Nanobody design against Coil containing protein

The target was Coil containing protein from Pontosvirinae.

Target sequence: MVKQEIQLSKKYVTKAHNAEQAGHKFELLFPQFKRMRMRKTCALTGLPMTRENSTIDRLDNRLGYLPANSAGVRNDVNQLKGQMEKLVSQTPDVEWEHILRMVQRTMKAIKEQEHDNA

Starting nanobody, numbered sequentially along the chain: QVQLQESGGGLVQAGGSLRLSCTVSGRTFSTIEEGWFRQAAGKGREFVAAMDGDGGNTYHTDSVKGRFTISKDSAKNTMYLQMNSLKPEDTAVYYCAHESIIWYRGGFYRITNWGQGTQVTVSS

Co-folded model of the target and the binder:
Amino acid sequence: MVKQEIQLSKKYVTKAHNAEQAGHKFELLFPQFKRMRMRKTCALTGLPMTRENSTIDRLDNRLGYLPANSAGVRNDVNQLKGQMEKLVSQTPDVEWEHILRMVQRTMKAIKEQEHDNA
Amino acid sequence: QVQLQESGGGLVQAGGSLRLSCTVSGRTFSTIEEGWFRQAAGKGREFVAAMDGDGGNTYHTDSVKGRFTISKDSAKNTMYLQMNSLKPEDTAVYYCAHESIIWYRGGFYRITNWGQGTQVTVSS
Repeated sequence: MVKQEIQLSKKYVTKAHNAEQAGHKFELLFPQFKRMRMRKTCALTGLPMTRENSTIDRLDNRLGYLPANSAGVRNDVNQLKGQMEKLVSQTPDVEWEHILRMVQRTMKAIKEQEHDNA
Repeated sequence: QVQLQESGGGLVQAGGSLRLSCTVSGRTFSTIEEGWFRQAAGKGREFVAAMDGDGGNTYHTDSVKGRFTISKDSAKNTMYLQMNSLKPEDTAVYYCAHESIIWYRGGFYRITNWGQGTQVTVSS
């Protein structure tokens, strides 16, 4: 019996149980869950990840673990995203499109500064 | 809009080989992976192989590992599935797929775009 499959099966059951206790629907089949967890790169950032530092993220935190609302991500990225979601939800009139715009403008300014220094 | 066109399906005897092609147009920087799924008659669509959009890592379902190889030619915007040592249980309609994460109406969504499918039939 493959030890890695047992570990993935335990994580699958635990994830489903925790989702139901938190009131989130859990509609991932085990093959879907496994594929998301076995990615070598975070679906949100492209950064390297392993089975030990990955998790399944609900892309829209208002929805459950549906195949279309789930992705394999690095755990620290997921925690960062969660904090950003909380801050956005608590900030009147700020939506994710405004966060995108802020990041894009910041990155443009950084690139212009690097160009000037090069 | 992402558009996908498959080719290369057909009838082959067990033990034979086929190469499927998928031309992908309209990609954005939001691509998380591209790959192949298959659907046998009377069954659900199942994952076969994929290549992630960020690092060129490849993934294969266990039943095809060592027999199928996914690759791409970026200059031709074409993804390939080389299928060797084909078995009758590989008989299915093969779909290429493009997956991305987009922002729409206040949320992030994982979007899958599909090709039309190409039939692969493996005779015993």

All structures and binding changes described here were computed, not measured.

The first candidate was Y109K, in the binder's CDR3, where the tyrosine only grazed the target's L59, D60 and A68. Its predicted affinity came out ahead of the starting design's, making it the running best. The lysine still brushed L59 and A68. A positive charge near the acidic D60 may have helped, but no salt bridge appeared.

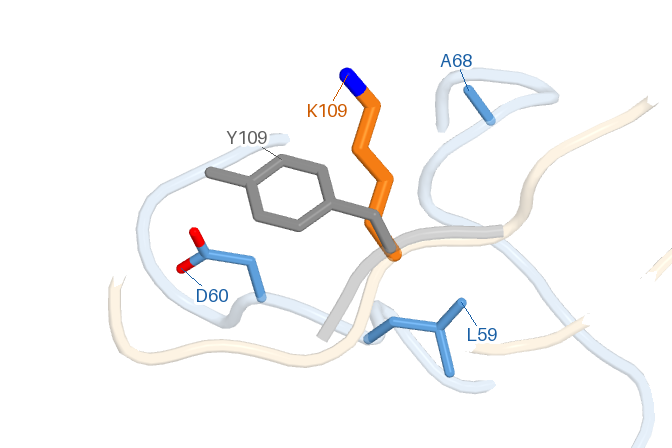
Y109K beside the target's L59, D60 and A68, with the old side chain gray, the new one orange and target residues blue. Here and below, any dashes link polar atoms that lie close in one sampled model; the text counts only contacts that most of the models share.

The next candidate combined D52G, I101H and F108L. In CDR2, D52 formed a salt bridge with the target's R39 and a hydrogen bond with T41. In CDR3, I101 lay against the target's A43, L44 and L59, and F108 against L59 and K81. With these replacements, predicted binding went down sharply, and no reliable pose emerged. Losing the carboxylate and putting a polar ring on a hydrophobic patch were both plausible causes.

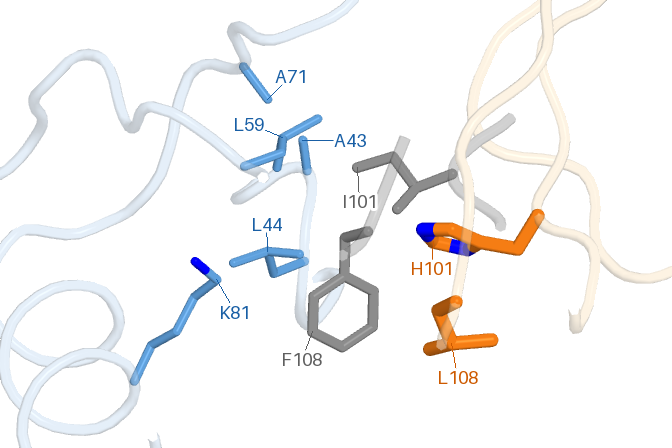
F108L and I101H, laid onto the earlier pose, near the target's A43, L44, L59 and K81.

E33D and D52E changed the lengths of two acids. E33, in CDR1, paired with the target's R35 and R39, and D52 with R39. The modeled complex suggested essentially unchanged binding, so the running best stayed. In a shifted pose, D33 paired only with R39, while E52 hydrogen-bonded to the target's T41 side chain and K40–T41 backbone. The binder's S30 and I32 gained hydrogen bonds as F47 and Y59 lost contacts, which may have cancelled out.

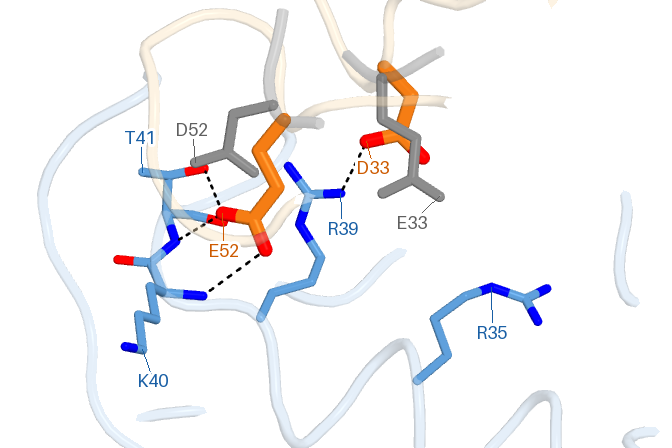
D52E and E33D with the target's R35, R39, K40 and T41.

D52R and W103V replaced the acid facing the target's R39 and a CDR3 tryptophan resting on the target's W96. Predicted affinity came out far behind the running best, with no dependable pose. Arginine would probably be repelled by R39, and valine offered little surface to W96.

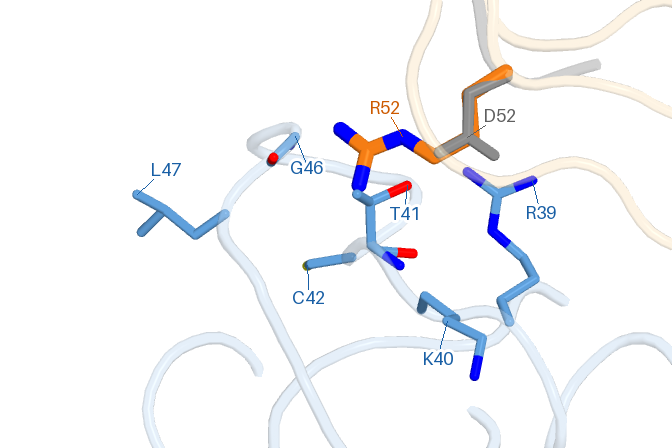
D52R, laid onto the earlier pose, near the target's R39, K40 and T41.

N57H, R105N and R110A came next. N57 touched the target's K40, and the backbone of R105 hydrogen-bonded to its R62. R110, though close to the target's like-charged R35, lay against A68 and hydrogen-bonded to the backbone of A68 and S70. Predicted binding dropped steeply, and the complex could not be placed with confidence. The side chain of R110 may have mattered despite its charge, but it was not tested alone.

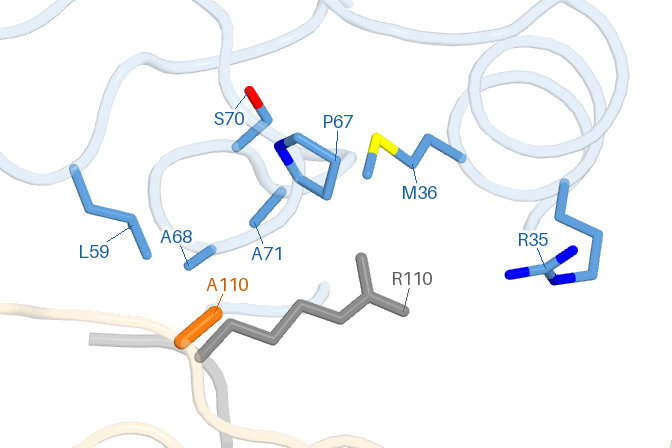
R110A near the target's R35, A68 and S70.

D52E, W103F and F108L were combined. D52 engaged the target's R39 and T41, W103 its W96, and F108 its L59 and K81. The modeled complex suggested tighter binding, and this became the running best. E52 kept the salt bridge and hydrogen bond while also reaching the target's K40–T41 backbone, and F103 and L108 kept their predecessors' partners. The binder's I32 and N57 gained hydrogen bonds, while E33 lost R35 and Y59 lost K40. The longer acid may have fitted this loop better, though no replacement could be credited alone.

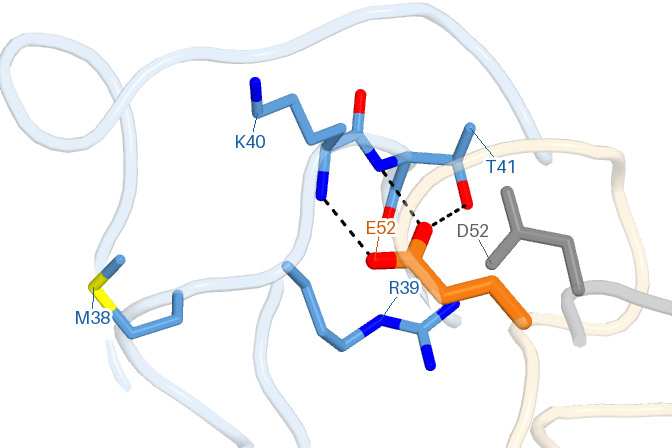
D52E with the target's M38, R39, K40 and T41.

I32T altered a CDR1 residue that lay against the target's A43 and hydrogen-bonded through its backbone to R39. Predicted affinity came out behind the running best, which was retained. Threonine kept both contacts, so the likely cost was a smaller, more polar surface against the alanine.

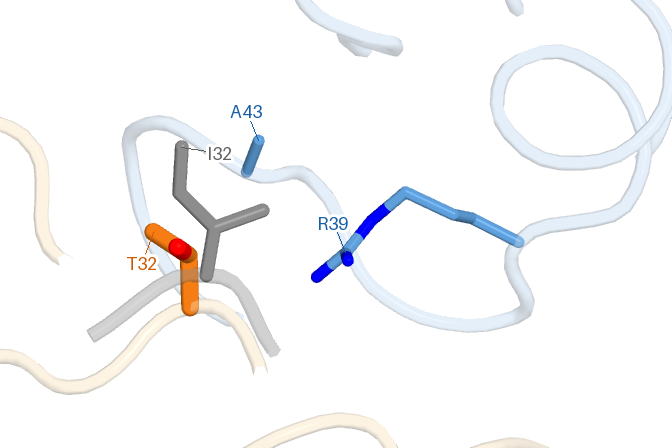
I32T with the target's R39 and A43.

E52Q, G56Q and Y59A all fell in CDR2. E52 held the target's R39–T41 loop, G56 skimmed K40 and T41, and Y59 rested on R35. With these changes, predicted binding fell far below the running best, leaving no trustworthy pose. Glutamine kept the length of E52 without its charge, a possible cause alongside crowding at 56 and the missing ring at 59.

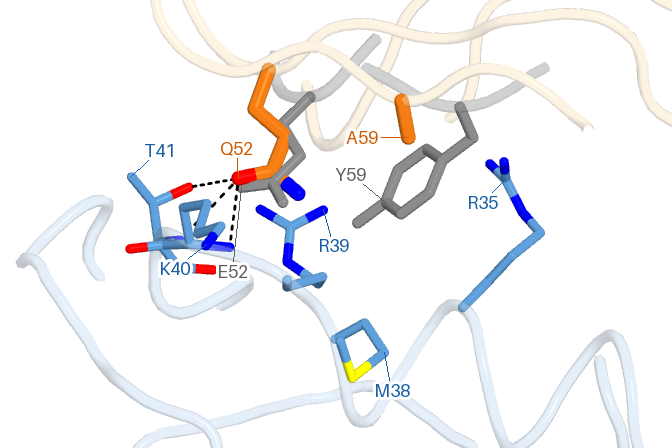
E52Q and Y59A near the target's R35, R39, K40 and T41.

In the candidate with T31V, S100A and F103L, only F103 had a steady partner, the target's W96. The modeled complex suggested much looser binding. L103 left W96 and merely brushed the target's A68, while the binder's E52 lost its salt bridge and L108 lost K81. V31 and A100 made no steady contact, but could have altered the shape of their loops.

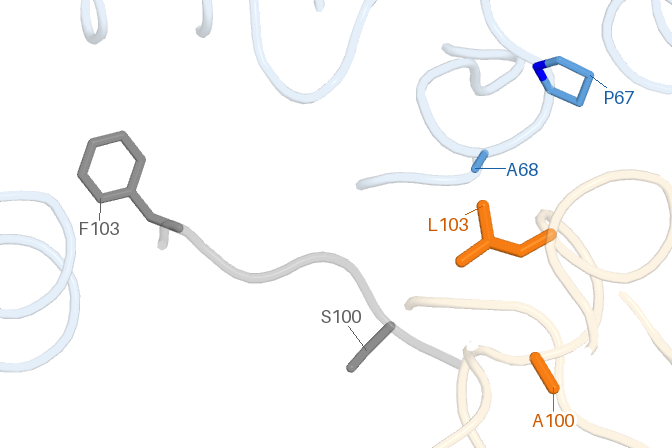
F103L and S100A near the target's P67 and A68, with the old binder laid onto the new pose.

E33D, E52R and I101L changed both acids paired with the target's R39, plus the isoleucine on its A43 and L59. Predicted affinity came out far behind the running best, and no credible pose was found. Charge reversal beside R39 was the likeliest cause, since the other replacements were conservative.

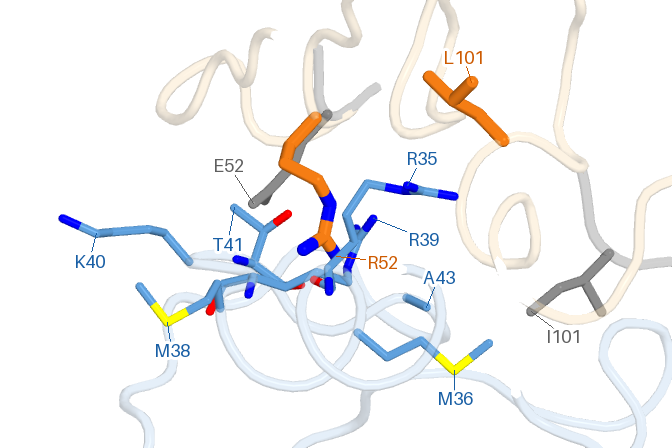
E52R and I101L, laid onto the earlier pose, near the target's R39, K40, T41 and A43.

E52Y, N57Y and I101N followed. E52 bonded to the target's R39–T41 loop, N57 to its M38 backbone, and I101 covered A43 and L59. Predicted binding went down heavily, without a settled pose. The tyrosines may have crowded the loop, and asparagine probably suited the hydrophobic patch poorly.

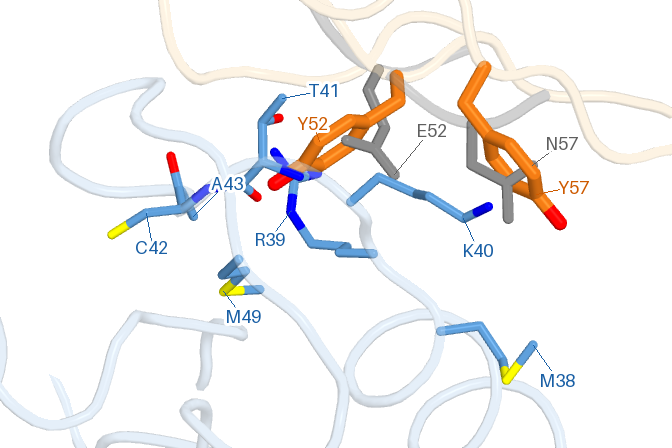
E52Y and N57Y, laid onto the earlier pose, near the target's M38, R39, K40 and T41.

Y59H, G106S and L108K were tried together. Y59 lay on the target's R35, G106 grazed R62 and W96, and L108 sat against L59 and K81. The model suggested far looser binding and gave no reliable pose. Lysine would bring a charge against a leucine and another lysine, though the other replacements could also have contributed.

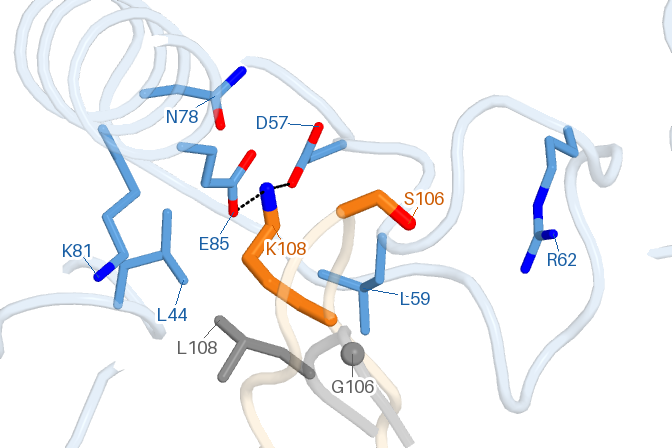
L108K and G106S near the target's L59, R62 and K81.

G55S, Y104E and G107A changed peripheral positions. G55 and Y104 had no steady partner, and G107 only skimmed the target's R62. Predicted affinity came out ahead, giving a new running best. A107 rested on the target's D60, S55 brushed T41, and E104 still had no partner. Replacing glycines may have steadied the loops, but the contacts explained little: E52 lost its salt bridge, D54 and N57 lost contacts, and R110 sat near the target's R35 again.

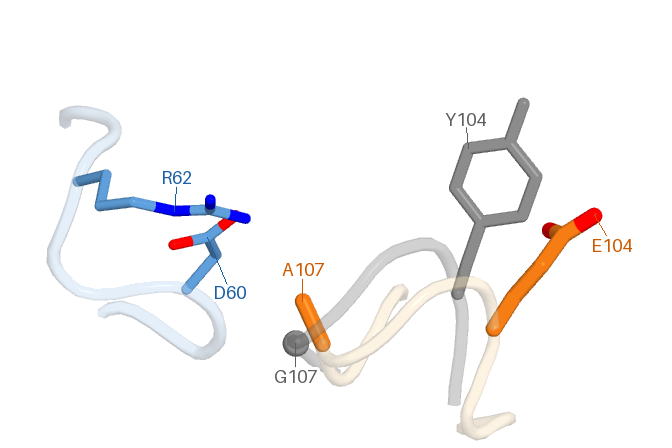
G107A and Y104E near the target's D60 and R62.

F29S, F103L and E104A replaced the ring on the target's W96 and two residues without steady contacts. Predicted binding stayed about level, and the running best was kept. This time L103 lay against the target's W96 and E97, so leucine alone probably did not explain the earlier drop. The binder's F37, E52 and T58 gained contacts, while L108 lost K81.

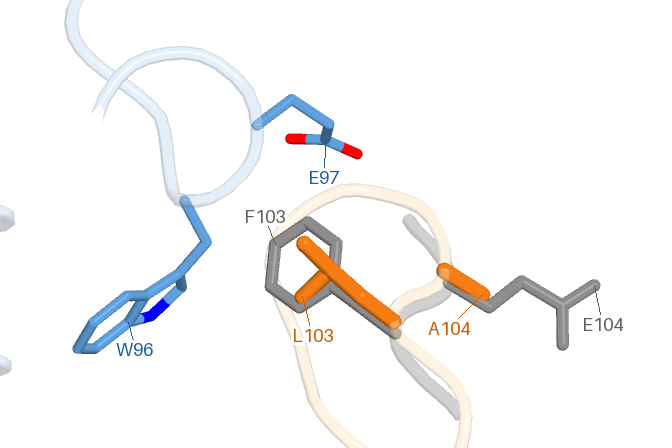
F103L and E104A near the target's W96 and E97.

E33W and G106I put bulk in place of the acid paired with the target's R35 and R39 and the glycine grazing its W96. The model suggested much weaker binding than the running best, with no dependable pose. Tryptophan could not form those salt bridges, and isoleucine may have strained or crowded CDR3.

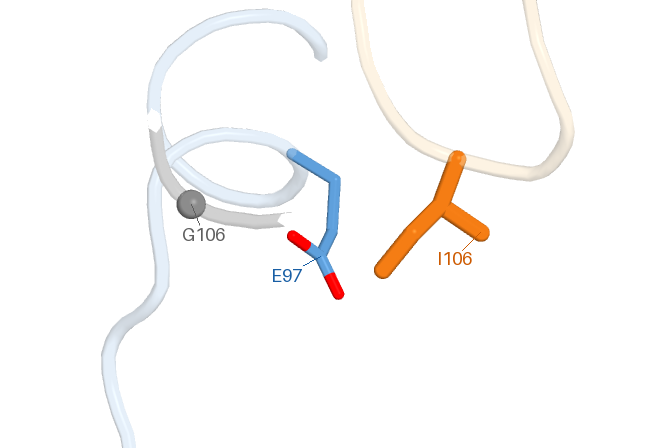
G106I, laid onto the earlier pose, near the target's E97.

F29S and E33D were then paired. F29 had no steady contact, and E33 bridged to the target's R35 and R39. Predicted affinity came out ahead, and both replacements were kept. D33 held both salt bridges, and S29 had no steady partner. The framework's F37 and F47 gained the target's R35 and M38, and E52 settled against T41, while Y59 lost R35 and L108 lost K81. The shorter acid may have let the framework approach, but each replacement had also appeared in a candidate that came out even, so context probably mattered.

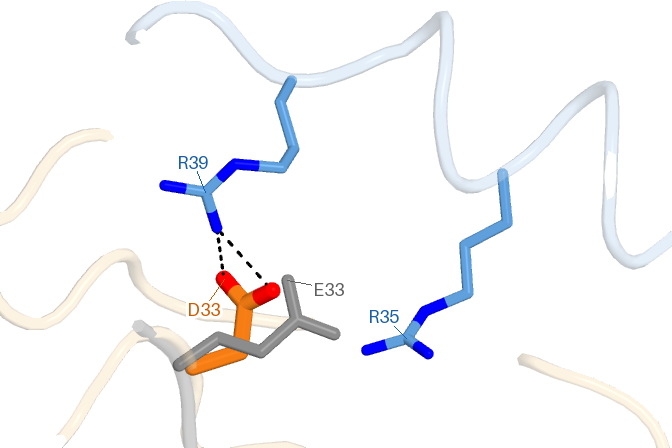
E33D with the target's R35 and R39.

That candidate was the best overall, predicted to bind far better than the start. It carried F29S, E33D, D52E, G55S, W103F, Y104E, G107A, F108L and Y109K.

Final sequence: QVQLQESGGGLVQAGGSLRLSCTVSGRTSSTIDEGWFRQAAGKGREFVAAMEGDSGNTYHTDSVKGRFTISKDSAKNTMYLQMNSLKPEDTAVYYCAHESIIFERGALKRITNWGQGTQVTVSS

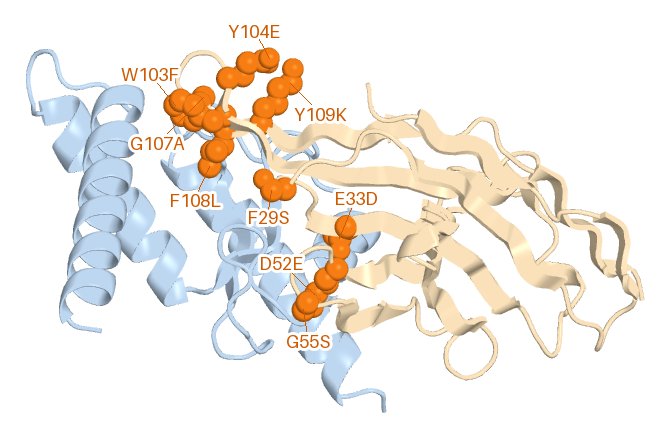
The final complex, with the target pale blue, the binder pale orange and side chains that differ from the start as orange spheres.

The predictions favored acids facing the target's basic stretch: aspartate at binder position 33 for R35 and R39, E99 for R35, D62 for K34, and glutamate at 52 hydrogen-bonding to K40 and T41. The binder's F37, F47 and Y59 provided aromatic surface around this stretch. Hydrophobic side chains were favored at 32 and 101 for the target's A43, L44 and L59, at 108 for L59, and at 103 for W96, where phenylalanine served and leucine depended on context. Small residues at 106 and 107 and the hold of R110 on the target's A68 and S70 were retained.

The predictions disfavored threonine at 32, the only loss traced to a single replacement. Every candidate that removed the acid at 33 or 52, replaced I101 or G106, put lysine at 108 or removed R110 was predicted to bind far worse. Those changes look best avoided, although each came with other replacements.